Nanobody design against CutA

The target was the divalent-cation tolerance protein CutA from Hyphomicrobiales, possibly one domain of it: MGTPMENADRPVLIYATFPTLEEAKRVGSTLVSQRLAACVNVFPGMISIYQWKGAQAEDNEVAMIIKTRAGLADAVMTETKKQHPHEVPALLVLPTEGGSDDYCAWIMSETKDGGV

The starting binder was a nanobody of 125 residues: EVQLVESGGGLVQPGGSLRLSCAASGFTSNIGATAWFRQAPGKEREGVSGITNIKGRTYYADSVKGRFTISSDNAKNTVYLQMNSLRPEDTAVYYCARVTFPKYTGIDEDYYEYWGKGTLVTVSS

Predicted complex (target, then binder):
């Protein structure tokens, strides 16, 4: 029994970025309405720093943390990518080591049971 | 080593059609977008149409909507601009441009990194 379980029932976070607050809110609202996420946290005022055209560039953007279950992570990323304005949106799954029991239970109660 | 090569320009009568091609080579990533820009004598270069390389989203300047169609053939690394119902004011040097940036959409010249040499389109009686 040393094989990691394919259990889809742990909370995970998904880190995403958006060019504007309005796009982040629109996508976040859709994810919550479809019960693909229990909630999303939207953070305006994020500064994106990167190299572009041989120079360092800087953009004001919006970060979003999506709270969902591991078994829905692929569905969340698929829906987010579909609606996202960027060609290749930033989408990273962040596993959790744990959390408060009541909060984790709330995440499970507010998301689909794996959808099939 | 990256190259963009335009072809298909020429002389055409008003109401006629032309198809421009932009062949890309040497790019290691399909991220980003390809677009057509044009510059008429004495005018600033303006965006005409663009297509994103992965999602295939298309963009058109208001002046060409309904007359021009952008498309891509990913197997040939080629983007096409079908220009129908051409007018004398479409006369310009047409440039193909490409950006390799995951965030980009649209036809804003400032985003585009790589440029072809251009192909002349003349619409005249």
């Amino acid at each position: 029994m040393g094989t990691p379980m394919e259990n889809a029932d742990r909370p995970v976070l998904i880190y995403a970025t958006f060019p504007t607050l309005e796009e982040a809110k629109r996508v976040g609202s859709t994810l919550v309405s479809q019960r693909l996420a229990a909630c999303v946290n939207v953070f305006p005022g994020m500064i994106s720093i990167y190299q572009w055209k041989g120079a360092q560039a800087e953009d004001n953007e919006v970060a979003m943390i999506i709270k969902t279950r591991a078994g829905l992570a692929d569905a969340v990323m698929t829906e987010t990518k579909k609606q996202h304005p960027h060609e290749v949106p930033a989408l990273l799954v962040l596993p959790t080591e744990g959390g408060s029991d009541d909060y984790c239970a709330w995440i499970m109660s507010e998301t689909k049971d794996g959808g099939v | 080593e990256v190259q963009l090569v335009e072809s298909g320009g020429g002389l055409v009568q008003p109401g006629g059609s032309l198809r421009l091609s932009c062949a890309a080579s040497g790019f290691t990533s399909n991220i980003g977008a390809t677009a057509w820009f044009r510059q008429a004598p004495g005018k600033e270069r303006e965006g005409v149409s663009g297509i994103t390389n992965i999602k295939g989203r298309t963009y058109y300047a208001d002046s060409v909507k309904g007359r021009f169609t952008i498309s891509s053939d990913n197997a040939k690394n080629t983007v096409y601009l079908q220009m129908n119902s051409l007018r004398p004011e479409d006369t310009a040097v047409y440039y193909c441009a490409r950006v390799t940036f995951p965030k980009y959409t649209g036809i804003d010249e400032d985003y585009y990194e790589y440029w072809g040499k251009g192909t002349l389109v003349t619409v005249s009686s």

The site combined a loop of the target, His84 to Val88, with a strand surface bearing Ser48, Tyr50, Trp52 and Glu61. The binder's CDR2 gathered around target Glu87, with binder Lys55 and Arg57 hydrogen bonding to nearby backbone. CDR3 lay over the target's two aromatic rings and reached its Lys53. Residues are numbered sequentially along each chain, not by an antibody scheme. All structures and outcomes here were computed, and none was measured in an experiment.

Trial 1. F101L with K103R scored below the starting design. Binder Phe101 had packed on target Tyr50 and Trp52, while Lys103 had formed a salt bridge with target Glu61, hydrogen bonded to Ser48 and rested on His86. The variant could not be placed reliably. Leucine removes a flat ring and arginine enlarges the charged group, but their effects could not be separated here. The starting design remained the current lead.

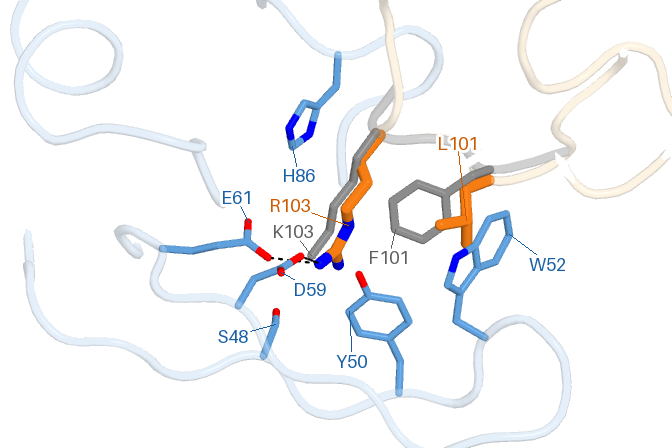
F101L and K103R near target Ser48, Tyr50, Trp52, Glu61 and His86, with old side chains gray, new ones orange and target residues blue. Here and below, any dashes link polar atoms that lie close in one sampled model; the text follows the consensus of the predictions, so the two can differ.

Trial 2. For N53T with Y104I, the predicted effect was positive. Binder Asn53 in CDR2 had only grazed target Glu87, whereas Thr53 made a backbone hydrogen bond to it. Binder Gly32 gained one too, and Thr52 lost its bond to the same glutamate. Position 104 stayed marginal with either side chain. The rearrangement around Glu87 may have helped, though neither change was tested alone. Both were carried forward.

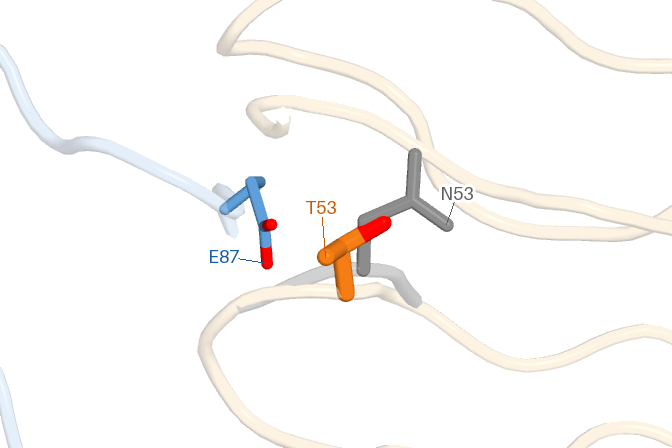
N53T beside target Glu87.

Trial 3. T52S and F101H together scored about level with the current lead. Binder Ser52 hydrogen bonded to target Glu87, which threonine had hardly reached, but the bond from Gly32 disappeared. His101 packed on target Tyr50 and Trp52 as phenylalanine had, and binder Ile104 also met Trp52. A smaller, more polar ring thus seemed acceptable on this aromatic surface. Neither change was kept.

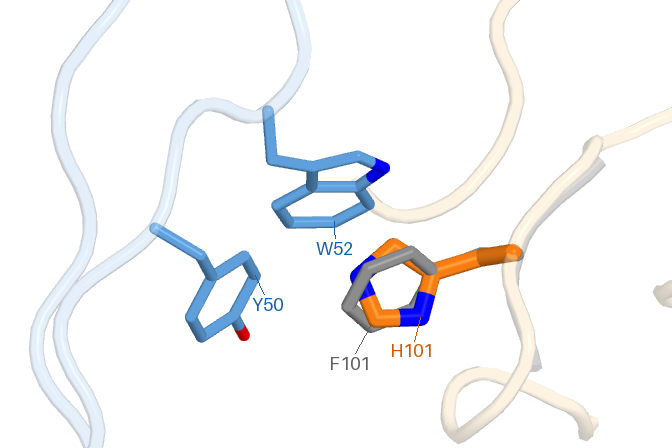
F101H against target Tyr50 and Trp52.

Trial 4. Combining T52I with P102N had a large negative predicted effect. Binder Pro102 in CDR3 had packed on target Val88 and made backbone-to-backbone hydrogen bonds with Glu87 and Val88, and the variant had no dependable pose. Proline probably held the loop in shape for that pairing. Isoleucine at 52 also put a larger, nonpolar group near the Glu87 carboxylate, so either change could have been responsible. The lead stood.

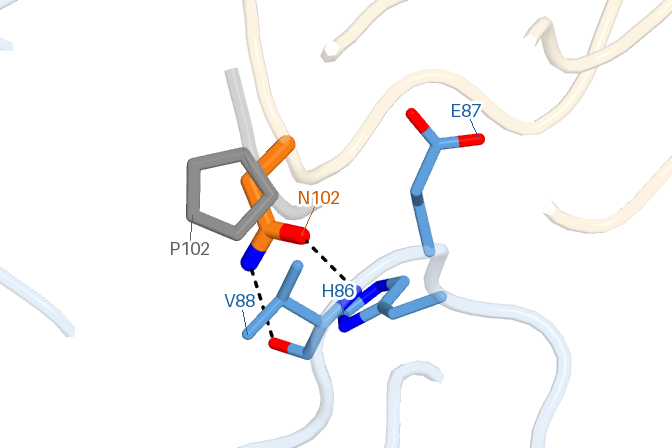
P102N beside target His86, Glu87 and Val88.

Trial 5. The variant carrying G32R and T105Y scored above the current lead and replaced it. Binder Thr105 had merely brushed target Pro85. Tyr105 extended over Pro19, Thr20, Glu23 and Pro85 and hydrogen bonded to Glu23, a natural fit for a ring with a polar tip. In CDR1, Arg32 packed on target Glu87, replacing the glycine's backbone bond.

Elsewhere, binder Thr52 regained its hydrogen bond to Glu87, and Arg57 exchanged its bond to the Pro85 backbone for a salt bridge with Glu23. Binder Ile31 lost its packing on Val88, and Thr53 its bond to Glu87. The broader footprint plausibly outweighed these losses, although the credit belongs to the pair.

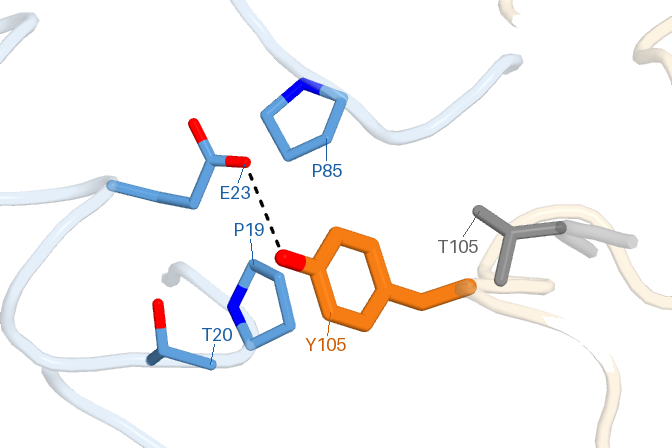
T105Y among target Pro19, Thr20, Glu23 and Pro85.

Trial 6. K103N with Y112M fell far below the current lead. Binder Lys103 had paired with target Glu61, packed on His86 and bonded to it through the backbone, while Tyr112 had made a backbone bond to target Lys53. No convincing complex emerged. Asparagine is short and neutral and cannot make the salt bridge, which offers the simpler explanation, but Tyr112 may also have supported CDR3. Both changes were dropped.

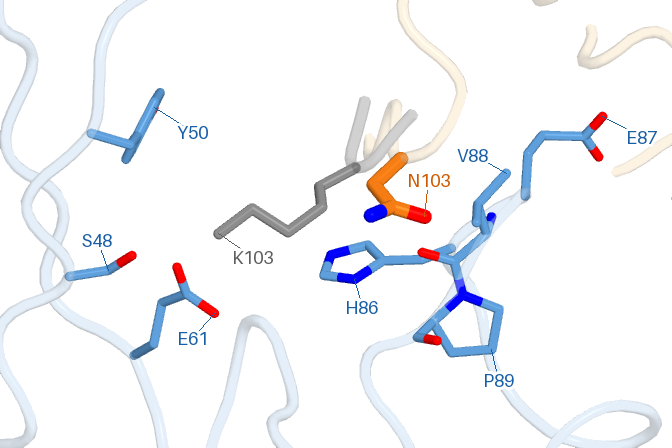
K103N, with the variant laid onto the earlier design's pose, near target Ser48, Tyr50, Glu61 and His86.

Trial 7. With F101Y and D110A, the predicted effect was essentially neutral. Binder Tyr101 preserved the packing on target Tyr50 and Trp52 and added a hydrogen bond to Tyr50. Ala110 made a backbone bond to target Lys53, where aspartate had held no stable contact in this lead. The extra bonds brought no evident gain, perhaps because they replaced equally good bonds to water. The lead was unchanged.

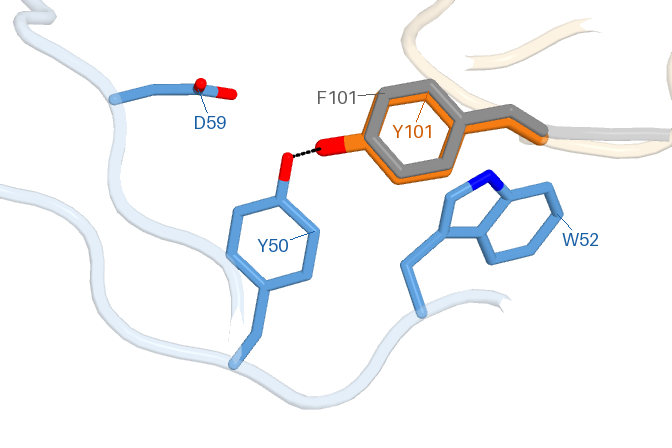
F101Y near target Tyr50, Trp52 and Asp59.

Trial 8. Y105W and Y112F were next, and their predicted effect was strongly negative. Binder Tyr105 had covered the target's patch around Pro19 and bonded to Glu23, and Tyr112 had held target Lys53 by a backbone bond. The variant's placement was uncertain. Both changes kept an aromatic ring but removed a hydroxyl, and tryptophan may have been too broad for the patch. An effect of Phe112 could not be excluded, and neither was retained.

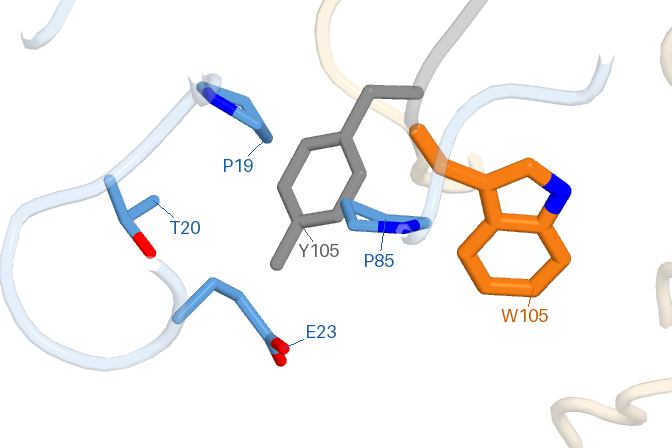
Y105W beside target Pro19, Thr20, Glu23 and Pro85.

Trial 9. Pairing I54N with F101H gave a design that scored above the current lead. Binder Asn54 kept isoleucine's packing and backbone bond to target Glu87 and added a further hydrogen bond, as suits an amide beside a carboxylate. His101 packed on target Tyr50 and Trp52 and now bonded to Tyr50, while binder Tyr111 lost its bond to that residue. Binder Lys55 gained packing on His86. Since F101H had been part of a neutral pair in trial 3, Asn54 was the likelier contributor, though the backgrounds differed. Both changes entered the lead.

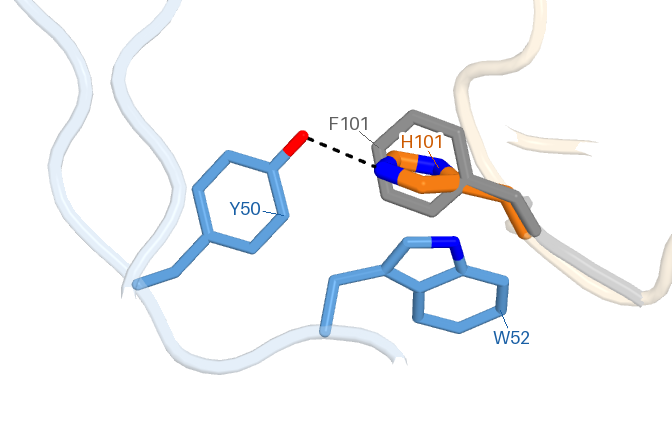
F101H next to target Tyr50 and Trp52.

Trial 10. V99I with Y105S scored far below the current lead. Binder Val99 had been only a fringe contact of target Trp52, whereas Tyr105 had spanned Pro19, Thr20, Glu23 and Pro85. No trustworthy pose was found. Serine keeps a hydroxyl but lacks the ring's reach and surface. Together with trial 8, this suggested a specific fit for tyrosine, although both trials included a second change. The lead was retained.

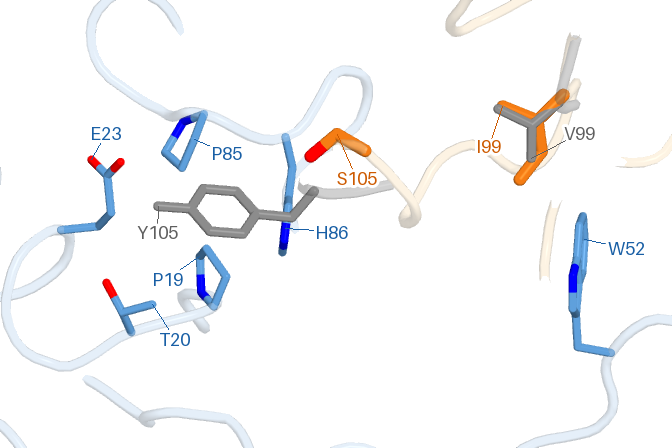
Y105S and V99I, with the variant laid onto the earlier design's pose, near target Pro19, Thr20, Glu23, Trp52 and Pro85.

Trial 11. The predicted effect of H101G with K103R was large and negative. Binder His101 had rested on target Tyr50 and Trp52, and Lys103 had engaged Glu61 and His86, but the variant had no well-defined position on the target. Glycine removes the ring and loosens the backbone just before Pro102. Arginine preserves the charge, so the loss at 101 seemed the more probable cause. The pair was discarded.

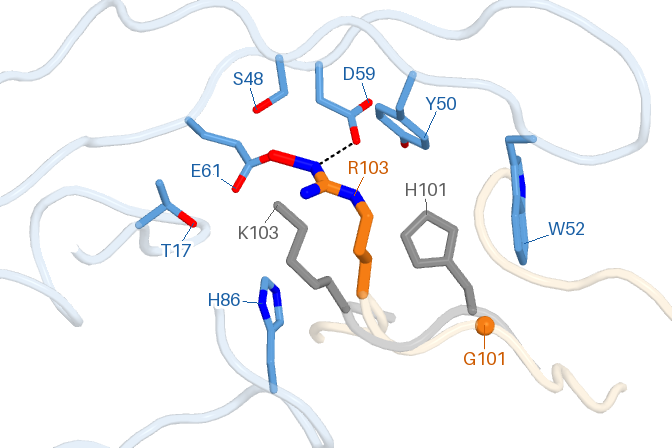
H101G and K103R near target Tyr50, Trp52, Glu61 and His86.

Trial 12. T52S with H101L came in far below the current lead, which stayed in place. Binder Thr52 had packed on and bonded to target Glu87, and His101 had done the same with Tyr50 while also touching Trp52. The complex could no longer be modelled with confidence. Ser52 had been tolerated in trial 3, whereas leucine at 101 had now appeared in two losing variants. The inference was that this surface preferred a flat ring to a branched aliphatic group.

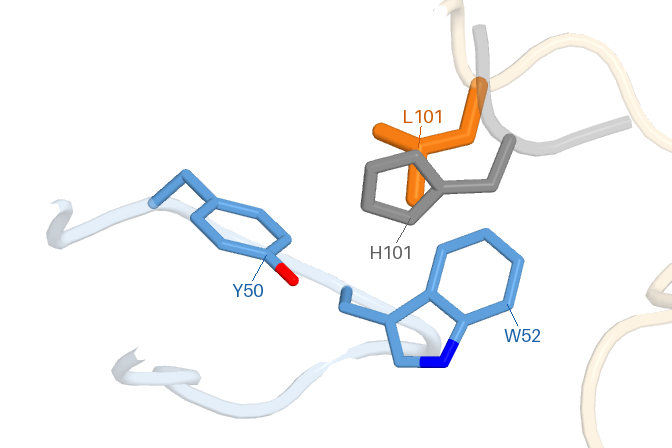
H101L beside target Tyr50 and Trp52.

Trial 13. For Y59T with D110N, the predicted effect was sharply negative. Binder Tyr59 in CDR2 had lightly touched target Pro85, and threonine made no consistent contact. Asp110 in this lead had a backbone bond to target Lys53, which Asn110 only skimmed. These small differences did not explain so large a drop. Lost charge alone was also an unlikely cause, given Ala110 in trial 7. Neither change was adopted.

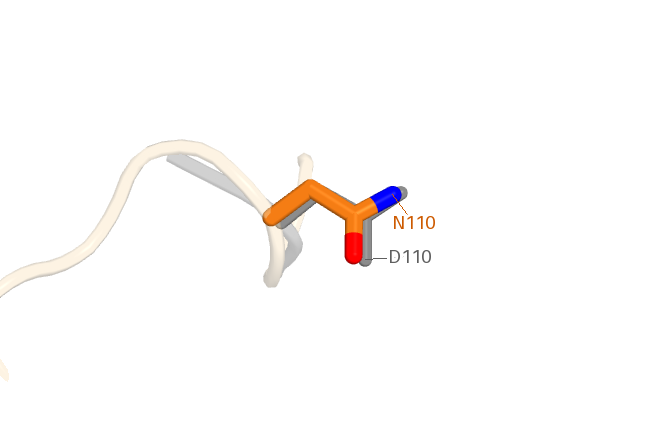
D110N, with no target residue close enough to be drawn.

Trial 14. K103R with D110S scored above the current lead, and both changes were kept. Binder Arg103 reproduced lysine's salt bridge with target Glu61 and its packing and backbone bond with His86. Ser110 kept the backbone bond to target Lys53, while binder Thr52 lost its hydrogen bond to Glu87. The contacts gave no clear reason for the gain. Arginine was evidently compatible with the site, which pointed to the missing ring at 101 as the problem in trials 1 and 11.

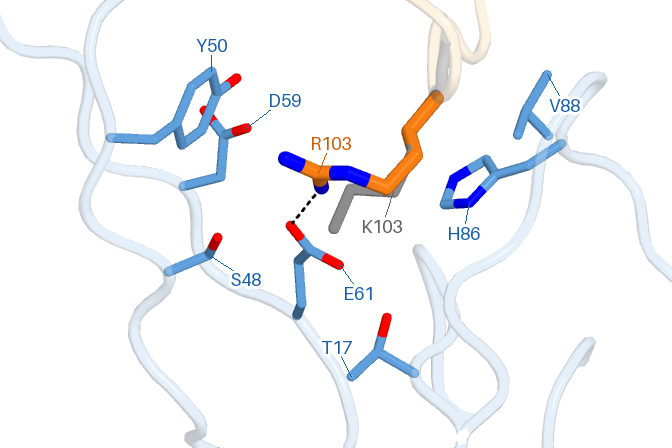
K103R among target Ser48, Tyr50, Asp59, Glu61 and His86.

Trial 15. T100W with R103Y scored far below the current lead and was not carried forward. Binder Thr100 had sat at the edge of target Trp52, and Arg103 had engaged Glu61 and His86. The variant lacked a credible pose. Tyrosine cannot supply the salt bridge, echoing the loss of charge in trial 6, and a bulky tryptophan at 100 may also have distorted CDR3.

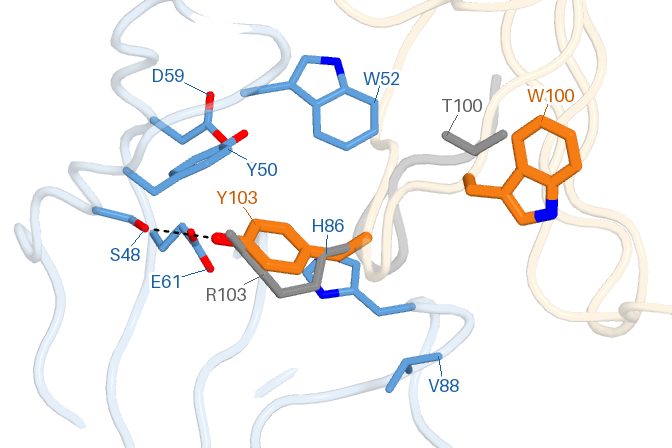
T100W and R103Y near target Tyr50, Trp52, Glu61 and His86.

The best design overall came from trial 14 and carried G32R, N53T, I54N, F101H, K103R, Y104I, T105Y and D110S. It scored far above the start, with a confidently predicted interface.

Its sequence was: EVQLVESGGGLVQPGGSLRLSCAASGFTSNIRATAWFRQAPGKEREGVSGITTNKGRTYYADSVKGRFTISSDNAKNTVYLQMNSLRPEDTAVYYCARVTHPRIYGIDESYYEYWGKGTLVTVSS

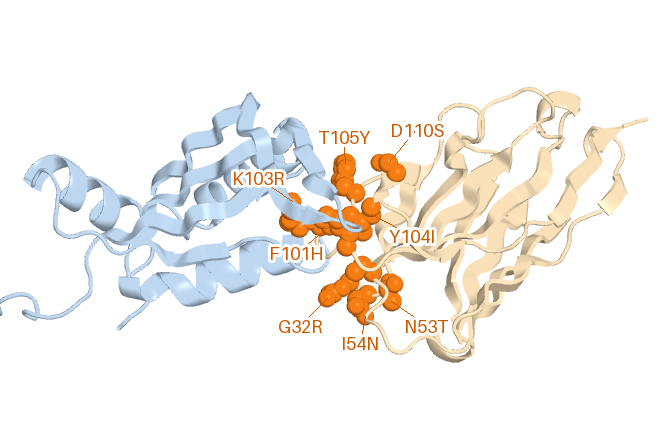
The whole final complex, with the target pale blue, the binder pale orange and side chains that differ from the start shown as orange spheres.

With the caution that every change was tested in a pair, the predictions favored a CDR3 with four features. These were an aromatic ring at 101 against target Tyr50 and Trp52, proline at 102 pairing with the Glu87 and Val88 backbone, a long positive side chain at 103 for Glu61, and tyrosine at 105 across Pro19, Thr20, Glu23 and Pro85. Around target Glu87 they favored polar binder residues, namely Arg32, Asn54 and a small hydroxyl side chain at 52. Binder Lys55 held the target's loop backbone and Arg57 paired with Glu23, while residues 110 to 113 lay along target Trp52 and Lys53, mainly through backbone bonds and packing.

The predictions disfavored variants with leucine or glycine at 101, a neutral residue at 103, or serine or tryptophan at 105. Replacing Pro102, Tyr59 or Tyr112, or adding bulk at 52, 99 or 100, also accompanied large predicted losses and is best avoided until those changes can be examined singly.